Side-chain changes in a minibinder for ureidoglycolate hydrolase

The binder covers a largely nonpolar stretch of beta strands on ureidoglycolate hydrolase from Alphaproteobacteria, along with neighboring loops that carry both charged and nonpolar residues. All structures and binding outcomes here are computed, not measured.

Target sequence: MRASITTSGSRLARRSPAPGSNATPHPGRRAMREIAAQPLTPEAFAPFGDVVAEVTRTALPFNGRPGARAVLEVVAPPGPSEPGRHVVSLMERHLHSTQAFLPLDGEAYLVVVAPDAPDGGPDLAGLAAFVVPGDTGVQYRTAVWHVPMTMLGASGRLAMHVHKDGSDADCEFRDVSPVGIRLGAVPAPPLPSSPL

The starting minibinder, 79 residues long: MDLEDEKRVHEESEVLPELERKIAEEAEGGVYRLSEEEREEMERELRKYGFNFPQILAFAFYLLIHMYEKYGIELHPFS

Modelled complex:
Amino acid sequence: MRASITTSGSRLARRSPAPGSNATPHPGRRAMREIAAQPLTPEAFAPFGDVVAEVTRTALPFNGRPGARAVLEVVAPPGPSEPGRHVVSLMERHLHSTQAFLPLDGEAYLVVVAPDAPDGGPDLAGLAAFVVPGDTGVQYRTAVWHVPMTMLGASGRLAMHVHKDGSDADCEFRDVSPVGIRLGAVPAPPLPSSPL
Amino acid sequence: MDLEDEKRVHEESEVLPELERKIAEEAEGGVYRLSEEEREEMERELRKYGFNFPQILAFAFYLLIHMYEKYGIELHPFS
């Protein structure tokens, strides 16, 4: 079936980058690396940014470019690439802006980050994946390697705070060898706050 | 949710414009830290307009942007 959305469309359900054919036919090639997603804690996230909650500990947003302005937008990220696992093959960073995400619908989401490697790309040995509950936001510091957000519930929206100037100059991308993120149980949505 | 709801509530409330004026008058060196009492009052007011907890967090970021753009004030809404 060739998707009329195009061959690429039907193949998008299995997006391997084209080059290798279903994996190079390689006797002896190892399976894709896997890591487990872990619950978010401020201590584990501290190398990458801040946990945003009603309790203080959030660094103020930073804008390193005079021509960029703060924006607050709503996004609706997709779910995991497959049940129980999300595959990461591309990372990005915003060189001159912090970026915050604030969940709007009480759904948990996946945050994937990496420290810098000596060559300036992401250090996959330090790749970390966090399950973030739907009552908690995150803010990446400038230039932190991360993966686009993935929602872990049925659907959900995040408010996104970042500084933009209308260009792609603040974005840097790197292809990475694929890593599977093993997902555990999704946290229950938080209870609504009580009125006072 | 979009920013228009936050802007509308900020303009229509009897409480939130007064908070804005207080911050603008009292910021020392262009910096203002919301007290716990001020944060609680803001949260209480937003709940009257039906905001849930994540929308209140988003409003805090809206207010941070607003105070910087209008007054040059660095607001610390979480600390």

Each variant is made from, and ranked against, the working design, meaning the best design so far.

Is predicted binding lost with E28K, P54F and H76I? Yes, it declines, and the starting design stays. Of these binder residues, only Pro54, in the fourth helix, had a steady contact, against target Pro103. The variant cannot be placed reliably on the target. Phenylalanine may be too bulky there, though its effect is not isolated.

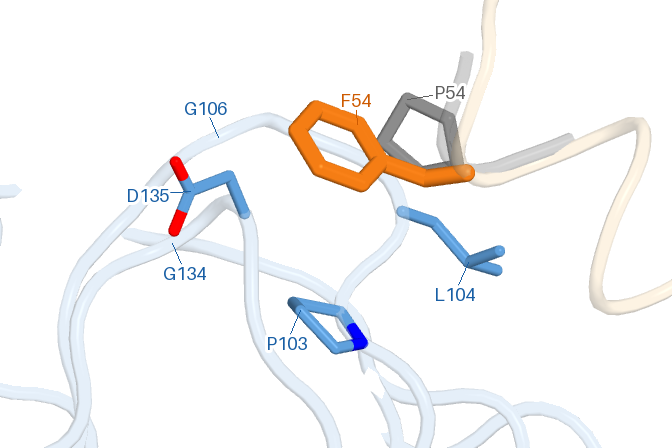
P54F is shown near target Pro103 and Asp135, with the old side chain gray, the new one orange and target residues blue. In every panel, a dashed line is a polar contact in that particular model; the text goes by what most predictions agree on, which may be fewer bonds.

Is the variant with E6M, L57V and I65V a predicted upgrade or downgrade? A large upgrade, and it becomes the working design. In the first helix, binder Met6 grazes target Leu72 and Leu104, where glutamate had no steady contact. In the fourth, binder Val57 rests against target Val52, Val55 and Leu102, whereas leucine only brushed Leu102. Binder Val65 keeps target Ala70 and trades Leu72 for Val71.

The binder also shifts: its Met1 backbone hydrogen-bonds to target Arg157, and its Arg39 and Phe78 reach target Val55. The shorter valines may let the helix settle against the strands, but no single change can be credited.

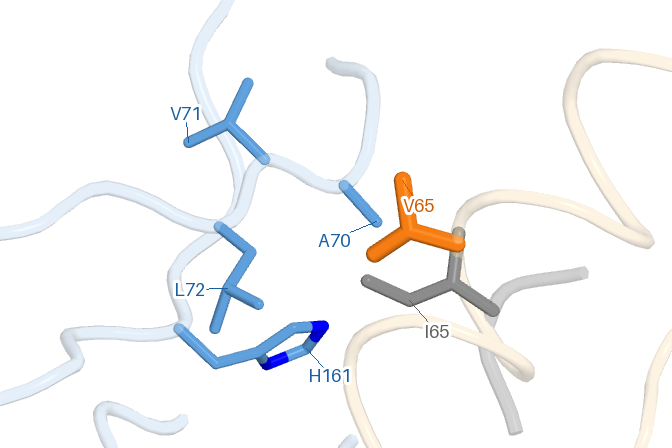
I65V is shown with target Ala70, Val71 and Leu72.

Are D2W, F53L and V65W expected to make a better or a worse binder? A worse binder, so they are dropped. Binder Trp2 covers target Leu72, Val74, Leu104 and Ala159, where aspartate only skimmed Val74 and Arg157. Binder Leu53 retains target Ala53 and Glu54, while binder Trp65 hydrogen-bonds to the backbone of target Ala70 but leaves Val71. Binder Met1 loses its bond to target Arg157, and binder Leu3 leaves target Val74, suggesting that the large rings displace useful contacts.

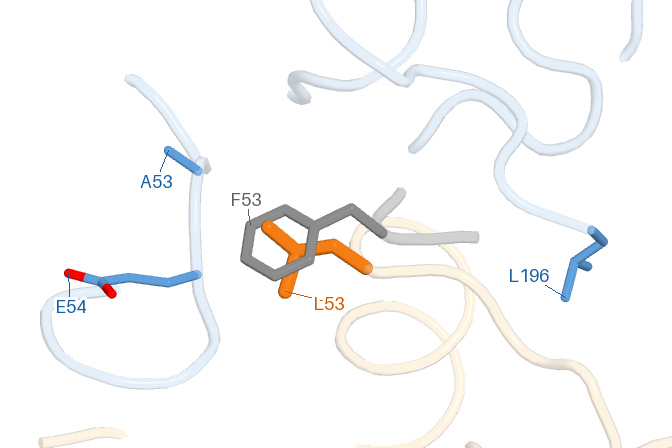
F53L is shown beside target Ala53 and Glu54.

Do M6V and A58K help or harm modelled binding? They harm it greatly and are discarded. No dependable bound arrangement emerges. Binder Met6 had lightly touched target Leu72 and Leu104, and binder Ala58 sat against target Leu102. Lysine would plausibly bury a charge on that nonpolar surface, although the valine may also contribute.

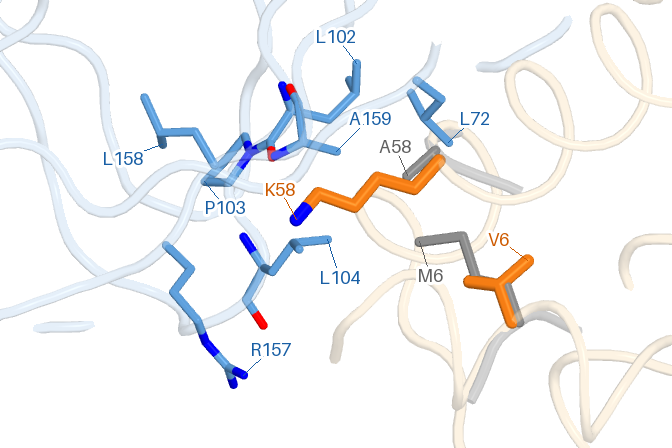
A58K and M6V are laid onto the earlier design's pose, near target Leu72, Leu102 and Leu104.

Is binding predicted to weaken with F53L and F78R? Yes, it declines, and neither is kept. Binder Phe78 lay across target Val55, Thr58, Leu60 and Pro61, while arginine keeps only Thr58. Binder Leu53 holds target Ala53 but not Glu54, and binder Val57 loses target Val52. A charged side chain seems a poor substitute for a ring on the mostly nonpolar patch.

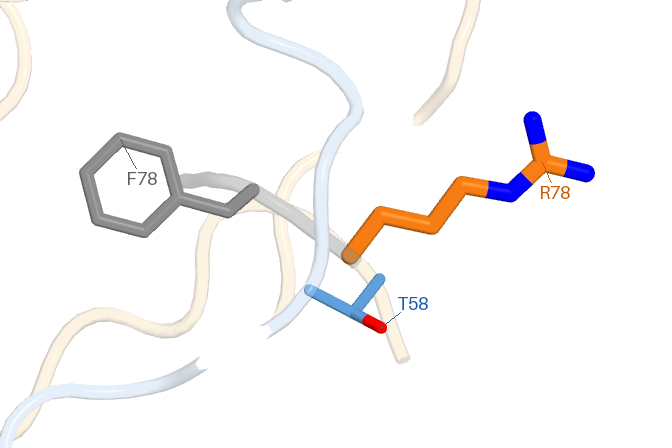
F78R is shown at target Thr58, with the old binder laid onto the new pose.

For computed binding, are R47V and Q55I an upgrade or a downgrade? A downgrade, so the working design stands. Binder position 47 has no steady contact either way. Binder Gln55 lay against target Leu104 and hydrogen-bonded to its backbone, and isoleucine keeps the contact but cannot form the bond. That loss may outweigh a new bond from binder Ser79 to the backbone of target Thr56.

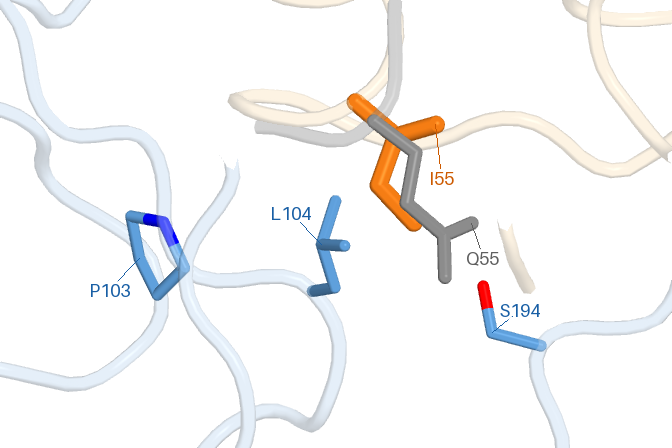
Q55I is shown with target Pro103, Leu104 and Ser194.

Do M6I and V57L give a better or a worse binder in the prediction? A worse one, and both are set aside. Binder Ile6 loses methionine's light touch on target Leu72 and Leu104, and binder Leu3 also leaves Leu72, though the binder's Met1 backbone gains a bond to target Asp105. Binder Leu57 meets the same residues as valine, so the contacts point tentatively to the first helix.

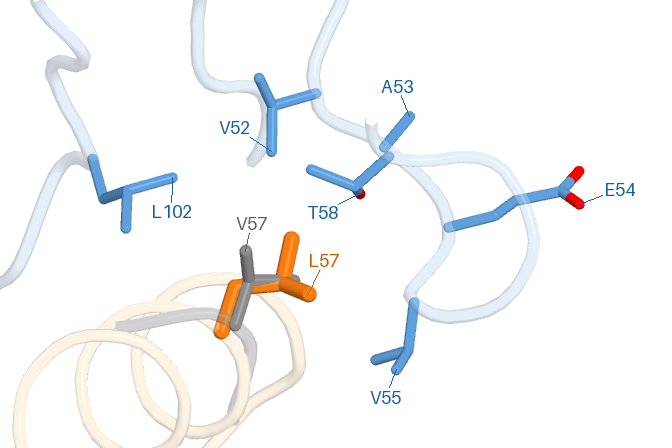
V57L is shown among target Val52, Val55 and Leu102.

Does P54D help or harm predicted binding? It harms it severely, so proline stays. Binder Pro54 rested on target Pro103 and Asp135, and the variant finds no reliable position. Aspartate probably suffers from bringing a negative charge beside Asp135 while removing a nonpolar ring.

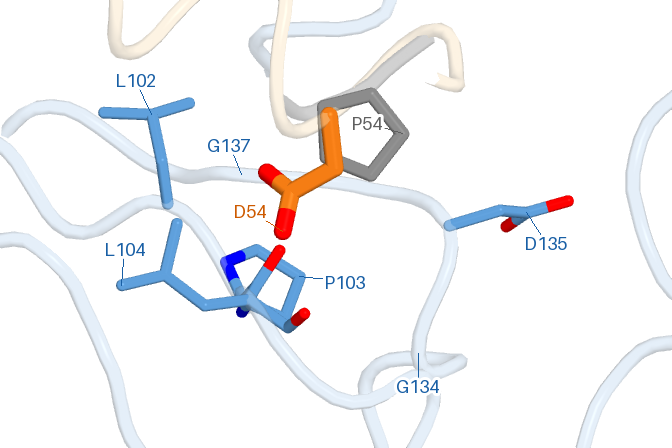
P54D is laid onto the earlier design's pose, near target Pro103 and Asp135.

Is modelled binding lost with R47Y and E74I? Yes, it falls sharply, and neither carries forward. Binder Tyr47 reaches target Ser194, where arginine had no steady partner, and binder position 74 makes no steady contact before or after. The contacts do not explain this decline.

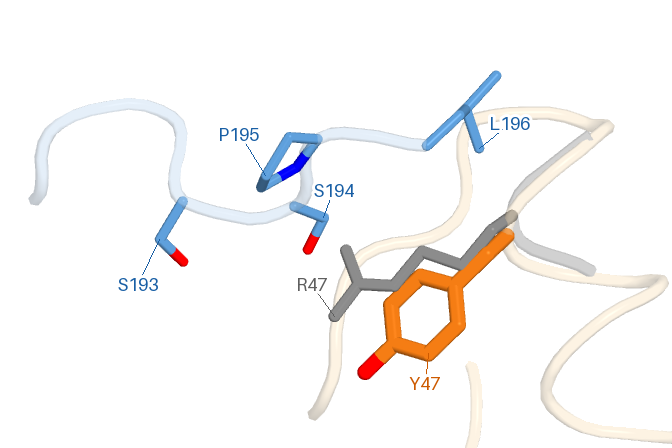
R47Y is shown near target Ser193, Ser194 and Leu196.

Is P54H an expected upgrade or downgrade? A large downgrade, and proline is retained. Binder His54 still meets target Pro103 and Asp135, but binder Val57 loses target Val52 and Leu102, while binder Leu3 picks up target Glu73. The larger, polar ring may lever the fourth helix away from the strands.

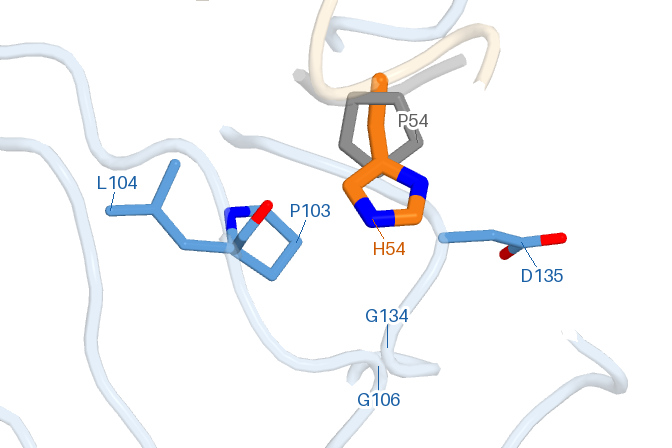
P54H is shown with target Pro103, Gly134 and Asp135.

Would A60I and L64N be predicted to make the binder better or worse? Neither; it stays comparable, and the working design is unchanged. Binder Ile60 brushes target Val55, where alanine had no steady contact. Binder Asn64 exchanges leucine's contact with target Pro61 for a hydrogen bond to target His161, and binder His76 leaves target Leu60. The gains and losses appear to cancel.

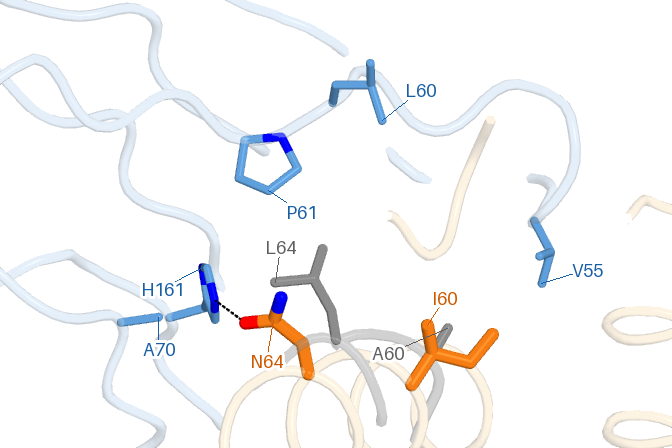
L64N and A60I are shown with target Val55, Pro61 and His161.

Do N52Q, P54L and A58L help or harm computed binding? Neither, really, and they are not adopted. Binder position 52 remains without a steady partner. Binder Leu54 keeps proline's contacts and adds target Leu102 and Thr136, while binder Leu58 meets target Leu72 in place of Leu102. Binder Ile56 gains target Val55, but binder Phe53 loses target Ala53 and binder Gln55 loses its hydrogen bond. Aliphatic side chains seem tolerable at binder positions 54 and 58, at least together.

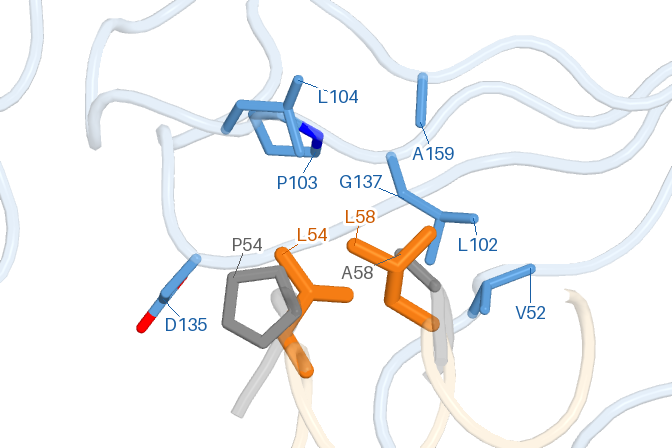
P54L and A58L are shown with target Leu102, Pro103 and Asp135.

Is predicted binding lost with L3Y? Yes, it declines, so leucine remains. Binder Leu3 nestled against target Leu72 and Val74, which tyrosine only grazes, although binder Met6 now sits against Leu72. The long, flat ring probably fits these branched side chains less well.

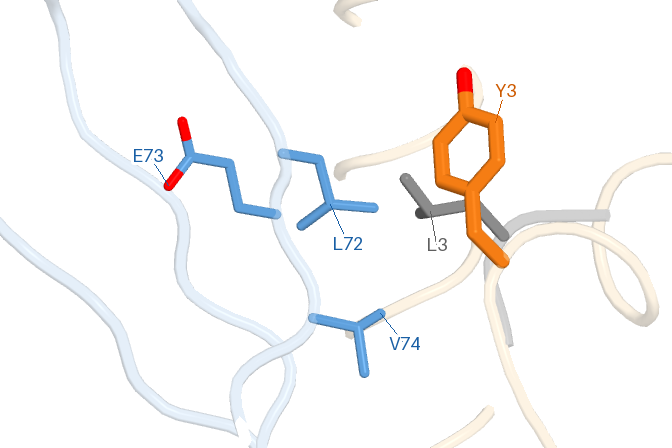
L3Y is shown beside target Leu72, Glu73 and Val74.

Is the variant with R47N and F61S a modelled upgrade or downgrade? An upgrade, and it becomes the working design. Binder position 47 still has no steady contact. Binder Phe61 touched target Thr58, Pro61, Ala100, Leu102 and His161, whereas serine sits against Leu72 and His161 and hydrogen-bonds to the histidine.

The binder shifts, bringing its Met6 onto target Leu104, its Pro54 onto target Leu102 and its Met1 backbone into a bond with target Asp105. Its Arg39 and Phe78 leave target Val55, and its His76 leaves target Leu60. The small polar residue may permit a better seating, though the two changes are not separated in this variant.

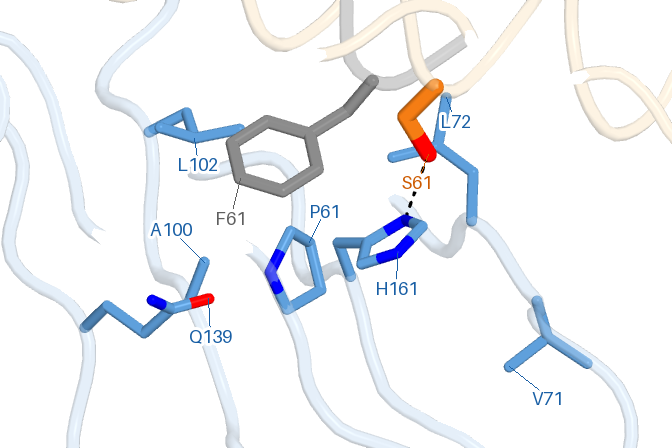
F61S is shown with target Leu72, Leu102 and His161.

Are M6V and F78Y expected to yield a better or a worse binder? A far worse one, and both are rejected. Binder Met6 rested on target Leu104, and binder Phe78 on target Pro61 and His161, but the variant has no trustworthy placement. Valine may lack the reach, or tyrosine's hydroxyl may be hard to accommodate.

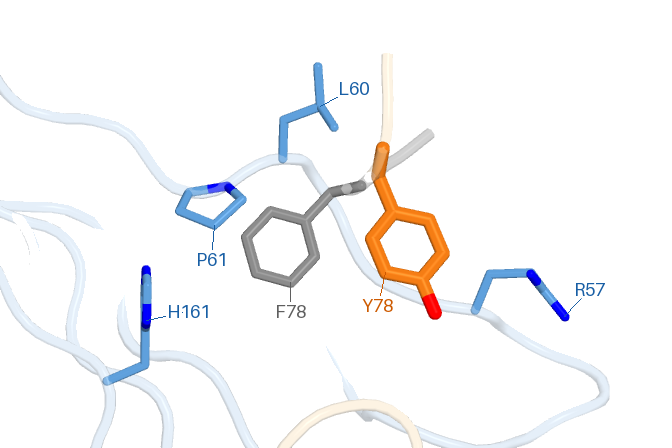
F78Y is laid onto the earlier design's pose, near target Pro61 and His161.

Does N47R help or harm predicted binding? It helps, and it is kept. Where asparagine had no steady contact, binder Arg47 forms a salt bridge with target Glu54, apparently outweighing the like charge of nearby target Arg57. Arginine lacked this partner before the binder shifted, so its contact seems to depend on the seating. Restoring it also isolates F61S as the beneficial change in the earlier pair.

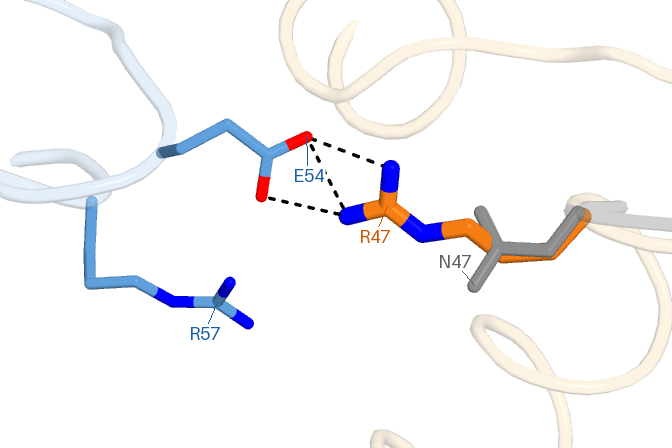
N47R is shown with target Glu54 and Arg57.

This variant is the best overall, ranking far above the start with a confidently predicted interface. It carries E6M, L57V, F61S and I65V, with binder position 47 back at arginine.

Final sequence: MDLEDMKRVHEESEVLPELERKIAEEAEGGVYRLSEEEREEMERELRKYGFNFPQIVAFASYLLVHMYEKYGIELHPFS

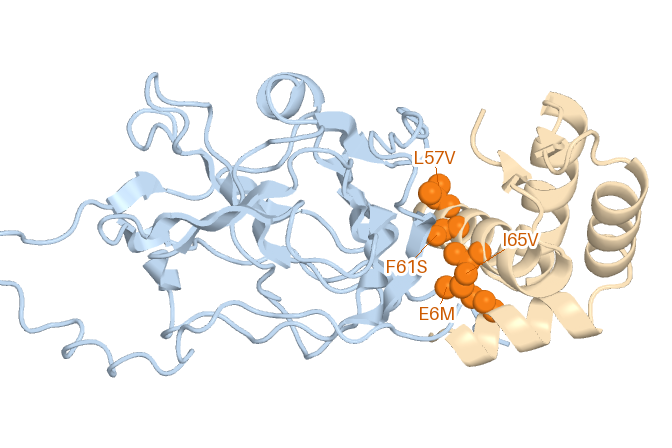
The whole final complex is shown with the target pale blue, the binder pale orange and side chains that differ from the start as orange spheres.

The predictions favor a binder with compact side chains along its fourth helix: Pro54 on target Pro103 and Asp135, Val57 and Ala58 on target Leu102, Ser61 bonded to target His161, and Val65 on target Val71. In the first helix, they favor aliphatic Leu3 on target Leu72 and Val74, and long, flexible Met6 on target Leu104. Around this core, they favor the binder's Phe53 and Phe78 rings against the target loops, its Gln55 bonded to the backbone of target Leu104, and its Arg47 paired with target Glu54.

They disfavor acidic or aromatic residues at binder position 54 and tyrosine at 3. Less certainly, since these changes came with others, they disfavor positive charge at binder positions 58 and 78, tyrosine at 78, valine or isoleucine at 6, and tryptophan at 2 and 65. Above all, they favor side chains that let the whole binder sit well, even when a larger one would touch more of the target.